# Nanobody edits at a helical surface of durum wheat Hsp70

The target is a segment of heat shock protein 70, a molecular chaperone, from *Triticum turgidum* subsp. *durum*. The site is a largely helical surface that mixes nonpolar, polar and charged side chains. The binder is a nanobody (VHH).

Target sequence: MVQEAEEFAEDRKVRDKVDARNKLEACIYSAQPTANGELGDKMDDGDREKVREAAREAIDWLEANPEADKDDYVEKLKQLEDVCSPAFATAYGNSGGGHDDDAEEDNDQDEL

Starting nanobody: EVQLVESGGGLVQAGGSLRLSCVASGIPIAFLTMAWYRQPPGNERDWVATIRWFSTDYADSVKGRFTVSRDNAKNTLYLQMNSLEPEDTATYYCWDYLNDIWGQGTLVTVSS

Predicted structure:
């Protein structure tokens, strides 16, 4: 029936919006502890502060925009990811874990 | 040195499925923004899909048929391709946005 088809479309729209908001929140609540923990300790100070500021801005945005739609959440998530991903990847890849305890640390690699 | 190696291409009939793999070495992919591109014979590379830390995005021509994913334990990016069509014939490449590194490509041929 036309009414059922319209109901399915509206249900999908609502589900898609909720999914997008949930992903944004998951990213925020992963970014803060990552920047404030062991990986964050190995980050360049500028990168760490950029991640913290981006996460704080995203929280403020969520509070200011309770009526946001799916596309708004998707765009905000991409903005946050674009800050977080290179900062975390650089810290993780370049340092090889800085204080990490991979086999190199176990082999008393003390060539500083 | 970061390296990306694609595999899984081949000849498939229209309507069929393939799963492409992109094995990364030299960098963990968990945080990376990565993408799949394809280059049809005699044409330029076209964007197919992007995977970020928490989000994915697809070209309109592949939405609902292709799925990008990653297995952090195997350090591998995947592209699941379903309902393949002859116009999907191309060399498929994975791309590391941060380091601007491409794999060698894997050829997919879809026959009528």
């Amino acid at each position: 029936m036309v009414q059922e088809a319209e109901e399915f479309a509206e249900d999908r729209k609502v589900r898609d919006k909720v999914d997008a908001r949930n992903k944004l929140e998951a990213c925020i609540y992963s970014a803060q502890p990552t920047a404030n923990g062991e990986l964050g300790d190995k980050m360049d100070d500028g990168d760490r502060e950029k991640v913290r500021e981006a996460a704080r801005e995203a929280i403020d945005w969520l509070e200011a925009n309770p009526e946001a739609d799916k596309d708004d959440y998707v765009e905000k998530l991409k903005q946050l990811e674009d800050v977080c991903s290179p900062a975390f990847a650089t810290a993780y890849g370049n340092s090889g874990g800085g204080h990490d305890d991979d086999a190199e640390e176990d082999n008393d690699q003390d060539e500083l | 040195e970061v390296q990306l190696v694609e595999s899984g291409g081949g000849l498939v009939q229209a309507g069929g499925s393939l799963r492409l793999s992109c094995v990364a070495s030299g960098i963990p992919i968990a945080f990376l923004t990565m993408a799949w591109y394809r280059q049809p014979p005699g044409n330029e590379r076209d964007w197919v899909a992007t995977i970020r830390w928490f989000s994915t995005d697809y070209a309109d021509s592949v939405k609902g048929r292709f799925t990008v994913s990653r297995d952090n334990a195997k350090n591998t990016l995947y592209l699941q391709m379903n309902s393949l069509e002859p116009e999907d014939t191309a060399t498929y490449y994975c791309w590391d946005y941060l380091n601007d590194i491409w794999g060698q490509g894997t050829l997919v041929t879809v026959s009528s």

All structures and binding outcomes described here are computed, and none is measured. Numbering is sequential along each chain, with no antibody scheme applied. Edits are always to the binder, and each variant is built from and compared with the template, the best design so far.

## CDR1 and its neighboring loops

P28L in CDR1 is expected to reduce affinity sharply. The proline rests against target Y92, whereas the leucine variant cannot be placed reliably on the target. Proline's rigid ring may help shape the loop.

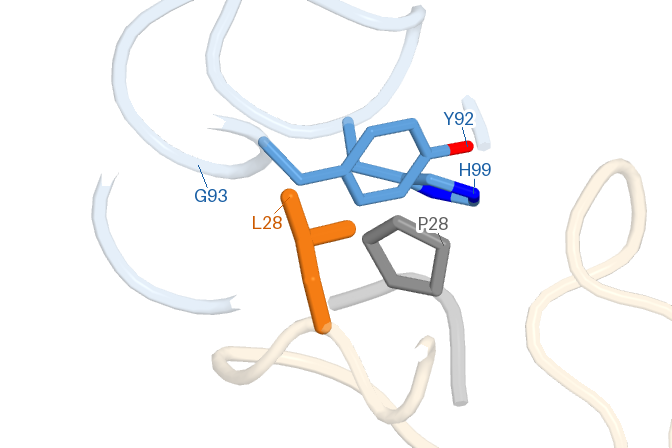
P28L is shown with target Y92, G93 and H99, with the old side chain gray, the new one orange and target residues blue. Dashes in these pictures mark polar contacts in a single prediction; some don't hold up in repeat predictions, and the text doesn't count them.

With A30R/F31Y in CDR1, predicted binding is stronger, and this variant becomes the template. Binder A30 has no steady partner, but the longer, cationic arginine packs against and hydrogen bonds to target Y92 and forms a salt bridge with target D100. Binder Y31 keeps phenylalanine's contacts with target L39 and F88 and its backbone hydrogen bond to S85, and adds target A89 and Y92. Either edit could supply the gain.

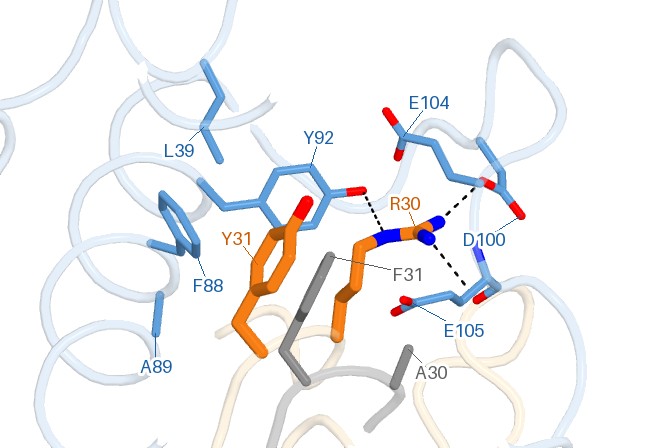
A30R/F31Y is shown with target L39, F88, A89, Y92 and D100.

D57W/L98S, spanning CDR2 and CDR3, makes predicted binding much weaker. In the template, D57 forms a salt bridge with target K78, while L98 only grazes target P86, A89 and T90. No dependable complex emerges, but tryptophan's inability to supply that charge pair is a plausible cost.

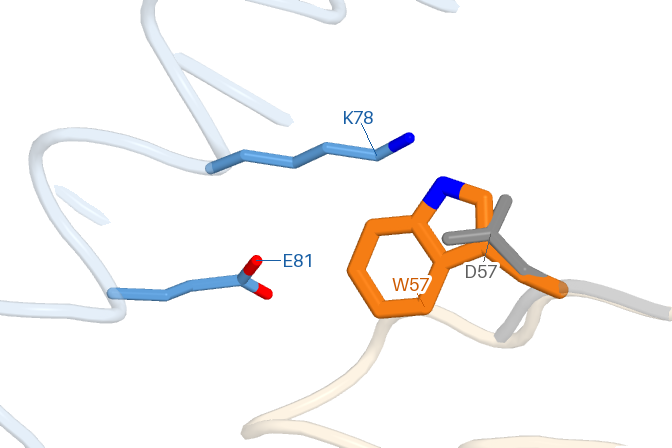
D57W is laid onto the template's pose beside target K78 and E81.

Y31I in CDR1 is expected to reduce affinity greatly. The tyrosine lies against target L39, F88, A89 and Y92, and the variant's placement is uncertain. A short, branched side chain probably cannot cover this patch as a flat ring does.

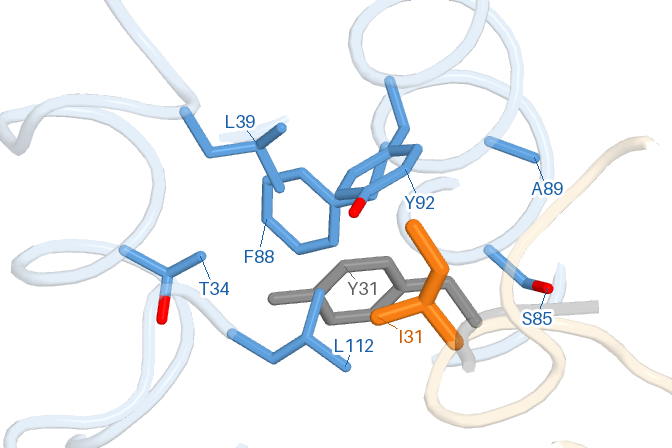
Y31I is shown with target L39, F88, A89 and Y92.

Predicted binding is far weaker for L32Y/F54L. In the template, CDR1's L32 contacts target A89, and CDR2's F54 covers target A26, C27 and S30. One edit adds bulk and the other removes a ring, and without a trustworthy bound model their effects remain unresolved.

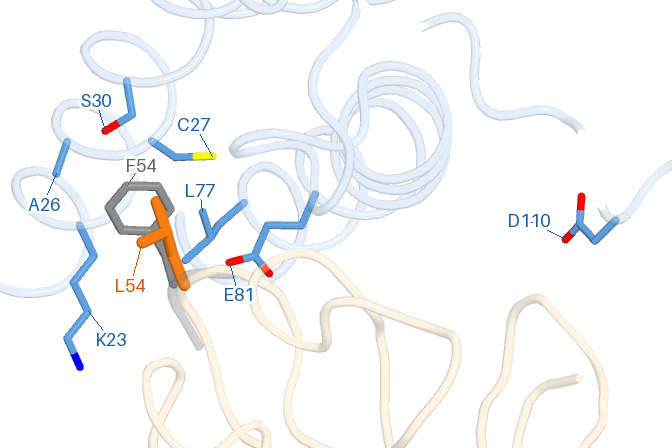
F54L is shown with target A26, C27, S30, L77 and E81.

The CDR1 pair R30S/T33V also brings a large drop in predicted affinity, with no well-defined binding mode. Serine lacks the reach and charge that arginine offers target Y92 and D100. Valine removes the hydroxyl of binder T33, which only skims target S85. The lost arginine is the more obvious cause, though it is not tested alone.

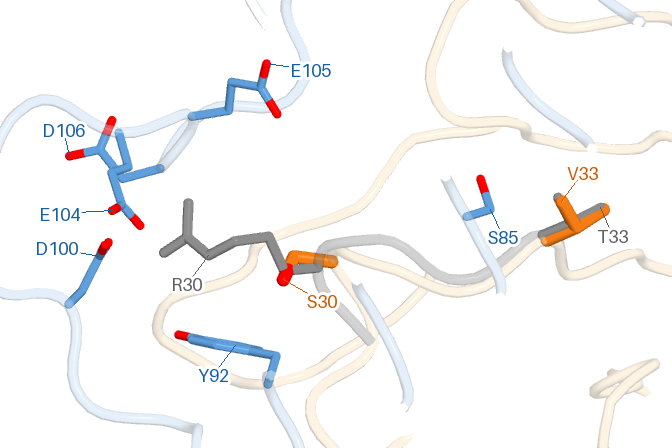
R30S/T33V is laid onto the template's pose near target S85, Y92 and D100.

R30H/Y31M is expected to reduce affinity substantially, and its orientation on the target is unsettled. Histidine, shorter than arginine and mostly neutral, is probably a poorer partner for target D100. Methionine puts a flexible chain where a ring meets target F88 and Y92.

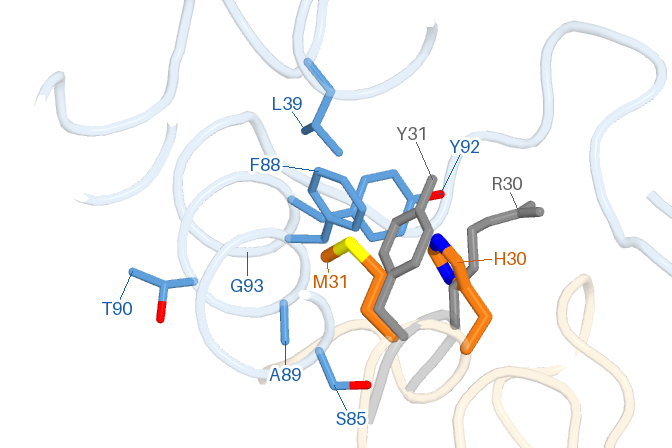
R30H/Y31M is overlaid on the template's pose with target L39, F88, A89 and Y92.

For Y31G, predicted binding is much weaker, and no reliable complex is obtained. Glycine removes the whole side chain from the nonpolar patch around target F88 and may also loosen CDR1.

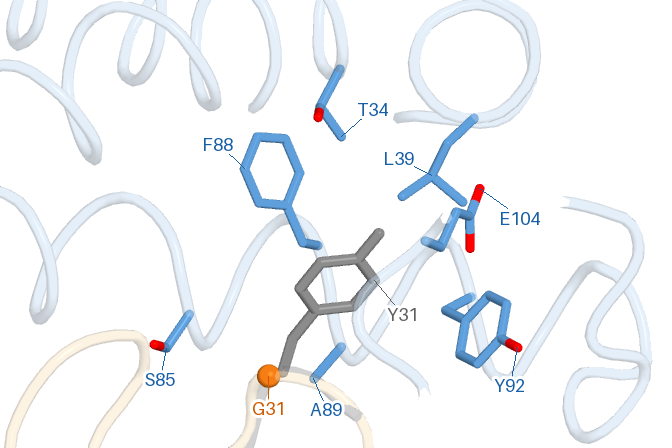
Y31G is laid onto the template's pose beside target L39, F88, A89 and Y92.

Y31Q likewise lowers predicted affinity steeply and leaves the binder's position in doubt. Glutamine can hydrogen bond, but its polar amide seems a poor substitute for an aromatic face against target L39 and F88.

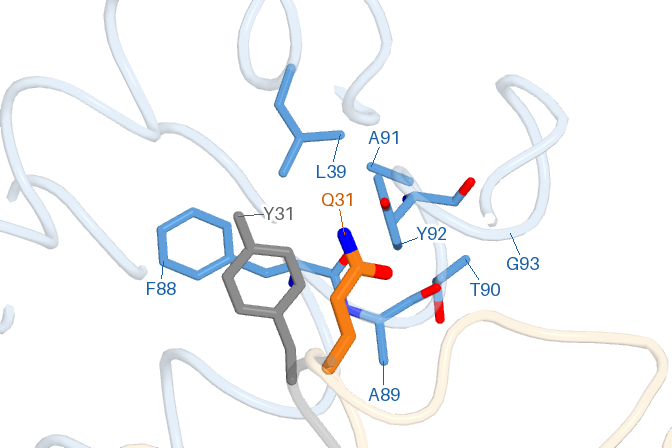
Y31Q is overlaid on the template's pose with target L39, F88, A89 and Y92.

L32I in CDR1 is expected to reduce affinity. Leucine sits against target A89, whereas isoleucine only brushes target S85 and A89. Binder Y31 also trades target A89 for T34, and binder R30 loses its salt bridge to target D100. Branching nearer the backbone apparently disturbs the adjacent residues.

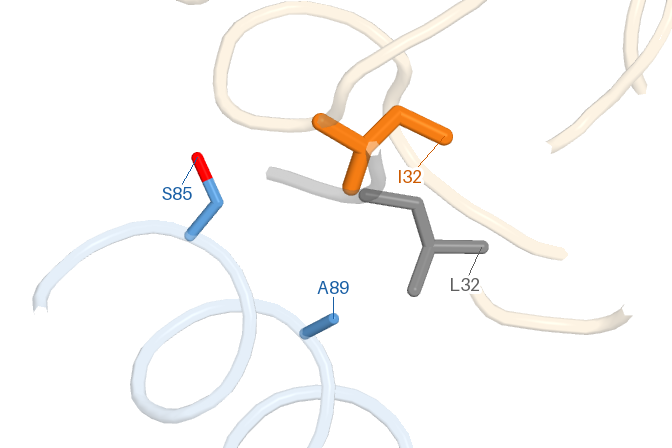
L32I is shown with target S85 and A89.

## CDR3 and the flanking contacts

S55P/L98Y, in CDR2 and CDR3, gives far weaker predicted binding and no convincing bound arrangement. Binder S55 hydrogen bonds to target E81 through both backbone and side chain, and proline has neither an amide hydrogen nor a hydroxyl. Tyrosine also adds bulk where L98 lightly meets target P86, A89 and T90, so both edits may contribute.

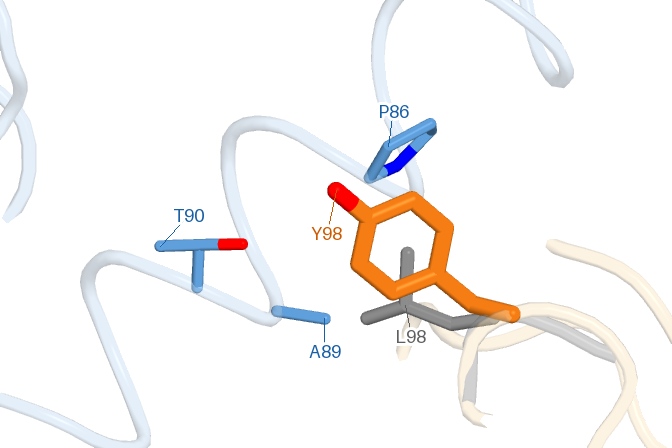
L98Y is laid onto the template's pose beside target P86, A89 and T90.

Y97K in CDR3 is expected to enhance affinity greatly and is carried into the template. The tyrosine has no persistent target contact, and the lysine just reaches target D82, while binder R30 loses its salt bridge to target D100. A positive charge near an acidic surface is plausibly favorable, but the contacts alone do not explain so large a gain.

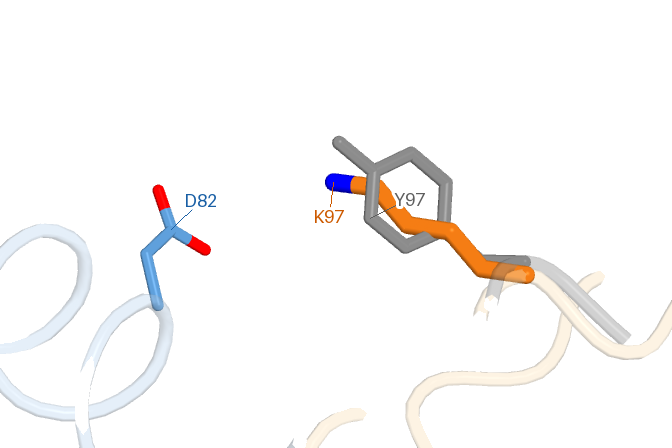
Y97K is shown with target D82.

On this template, P28L in CDR1 again weakens predicted binding. Proline lies against target Y92, G93 and G97, whereas leucine retains only Y92 and the binder shifts. The compact ring may fit better against this glycine-rich stretch.

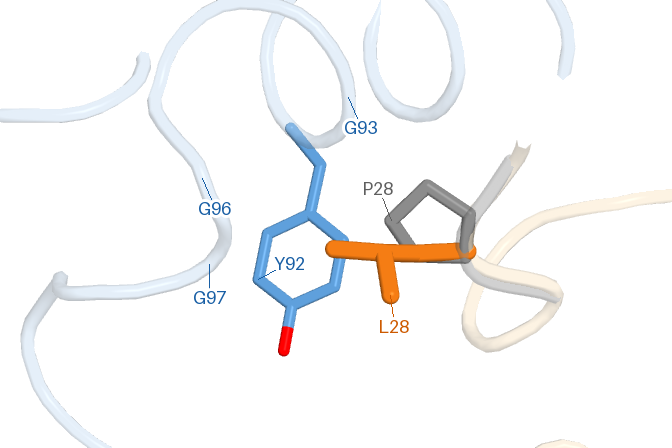
P28L is shown with target Y92, G93, G96 and G97, with the old binder laid onto the new pose.

## CDR2 and the adjoining CDR1 surface

R52Y/D57Y in CDR2 is expected to reduce affinity severely, and the complex cannot be modelled with confidence. Binder R52 contacts target K78 and E81, sitting close to the lysine's like charge, while binder D57 pairs with that lysine. Any relief of repulsion seems outweighed by the lost salt bridge or the bulk of the new rings.

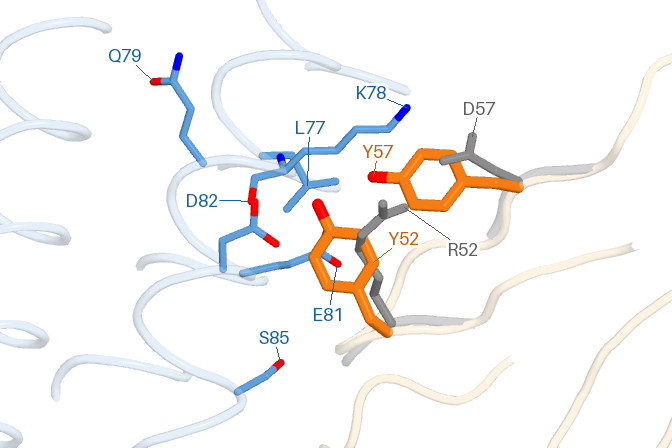
R52Y/D57Y is laid onto the template's pose near target K78, E81 and D82.

With F54L/L98F, predicted binding is much weaker. Binder F54 spans target A26, C27, S30 and L77, but leucine keeps only C27, along with the backbone hydrogen bond to target E81. In CDR3, either residue at position 98 contacts target P86. This points to lost packing at position 54, although the edit is not isolated.

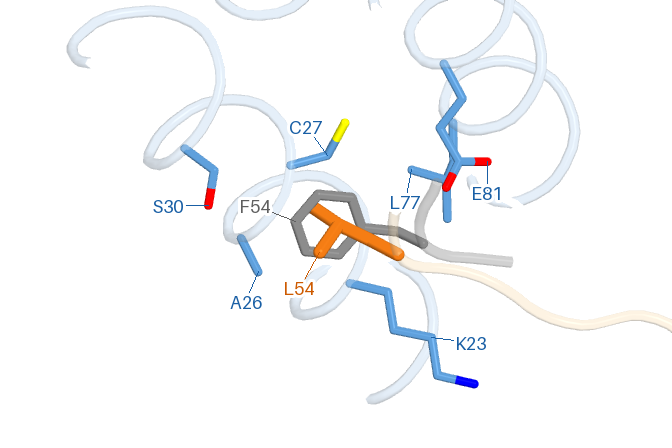
F54L is shown with target A26, C27, S30, L77 and E81.

Y31F/L32R in CDR1 is expected to enhance affinity, and both edits enter the template. Phenylalanine exchanges target L39 for T34 while keeping F88, A89, Y92 and the backbone hydrogen bond to S85, so tyrosine's hydroxyl appears dispensable. Binder R32 lies against target A89, as leucine does. The binder shifts, and its R30 gains a salt bridge with target E38. That pairing or the added positive charge may help, but neither edit can be credited alone.

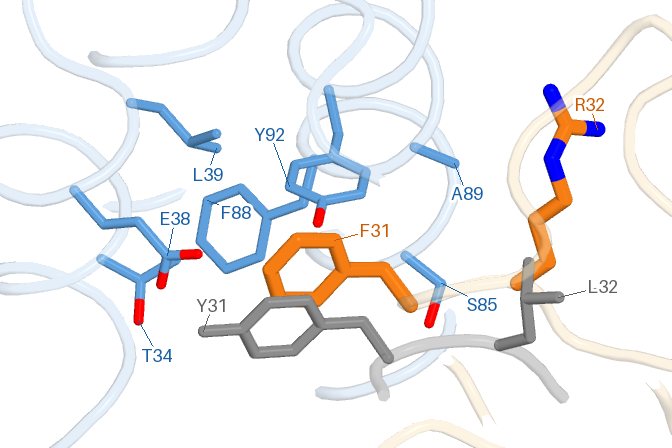
Y31F/L32R is shown with target T34, E38, L39, F88, A89 and Y92.

F54P in CDR2 leaves predicted binding far weaker, with no clear placement on the target. Proline probably cannot cover target A26, C27, S30 and L77 as phenylalanine does, and its backbone cannot donate a hydrogen bond to target E81.

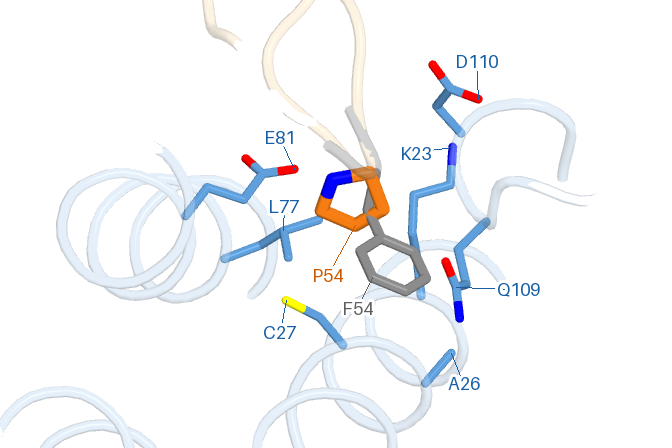
F54P is overlaid on the template's pose with target A26, C27, L77 and E81.

R52Y/W53S in CDR2 is expected to reduce affinity. Binder W53 bridges two helices, touching target C27, S30, A31, T34, C84 and F88, whereas serine instead hydrogen bonds to target E81 and S85. Binder Y52 keeps target E81 but leaves K78. As the binder shifts, its T33 gains a hydrogen bond to target S85, its F31 loses one, and its L98 leaves target P86. The new contacts apparently do not make up for tryptophan's broad packing.

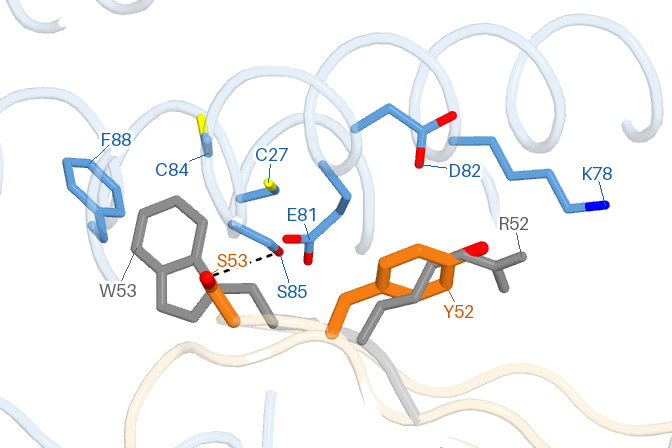
R52Y/W53S is shown with target C27, K78, E81, C84, S85 and F88.

## The interface as a whole

The best design overall is the Y31F/L32R variant, which differs from the start by A30R/L32R/Y97K, position 31 having returned to phenylalanine. Its predicted binding is much stronger than that of the starting nanobody. Its interface is modelled confidently and includes a salt bridge between binder K97 and target D82.

Final nanobody: EVQLVESGGGLVQAGGSLRLSCVASGIPIRFRTMAWYRQPPGNERDWVATIRWFSTDYADSVKGRFTVSRDNAKNTLYLQMNSLEPEDTATYYCWDKLNDIWGQGTLVTVSS

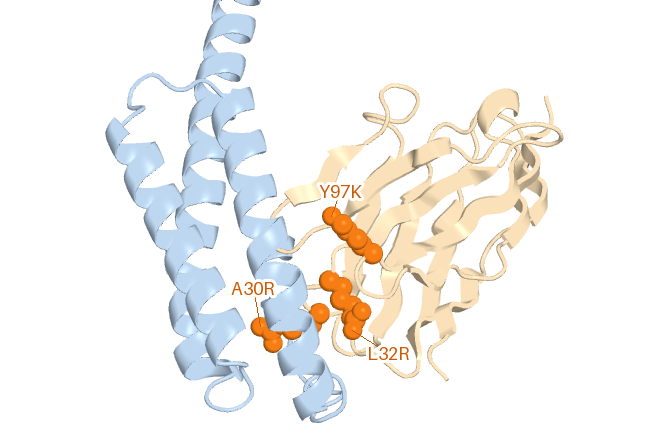
The final complex is shown with the target pale blue, the binder pale orange and side chains that differ from the start as orange spheres.

The predictions favor a binder with an aromatic center: phenylalanine or tyrosine at position 31 against target F88, A89 and Y92, W53 between target C27 and F88, and F54 over target A26, C27, S30 and L77. Beside these, they favor a compact P28 against target Y92 and an S55 able to hydrogen bond to target E81.

At the edges, the preferred design matches the target's charges, pairing binder R30 with target E38, binder K97 with target D82 and binder D57 with target K78. It also accommodates R32 against target A89. The clearest things to avoid are nonaromatic residues at binder position 31, leucine at 28, isoleucine at 32 and proline at 54. The predictions also disfavor shrinking W53 or F54 and replacing R30, S55 or D57, although that evidence comes mostly from paired edits.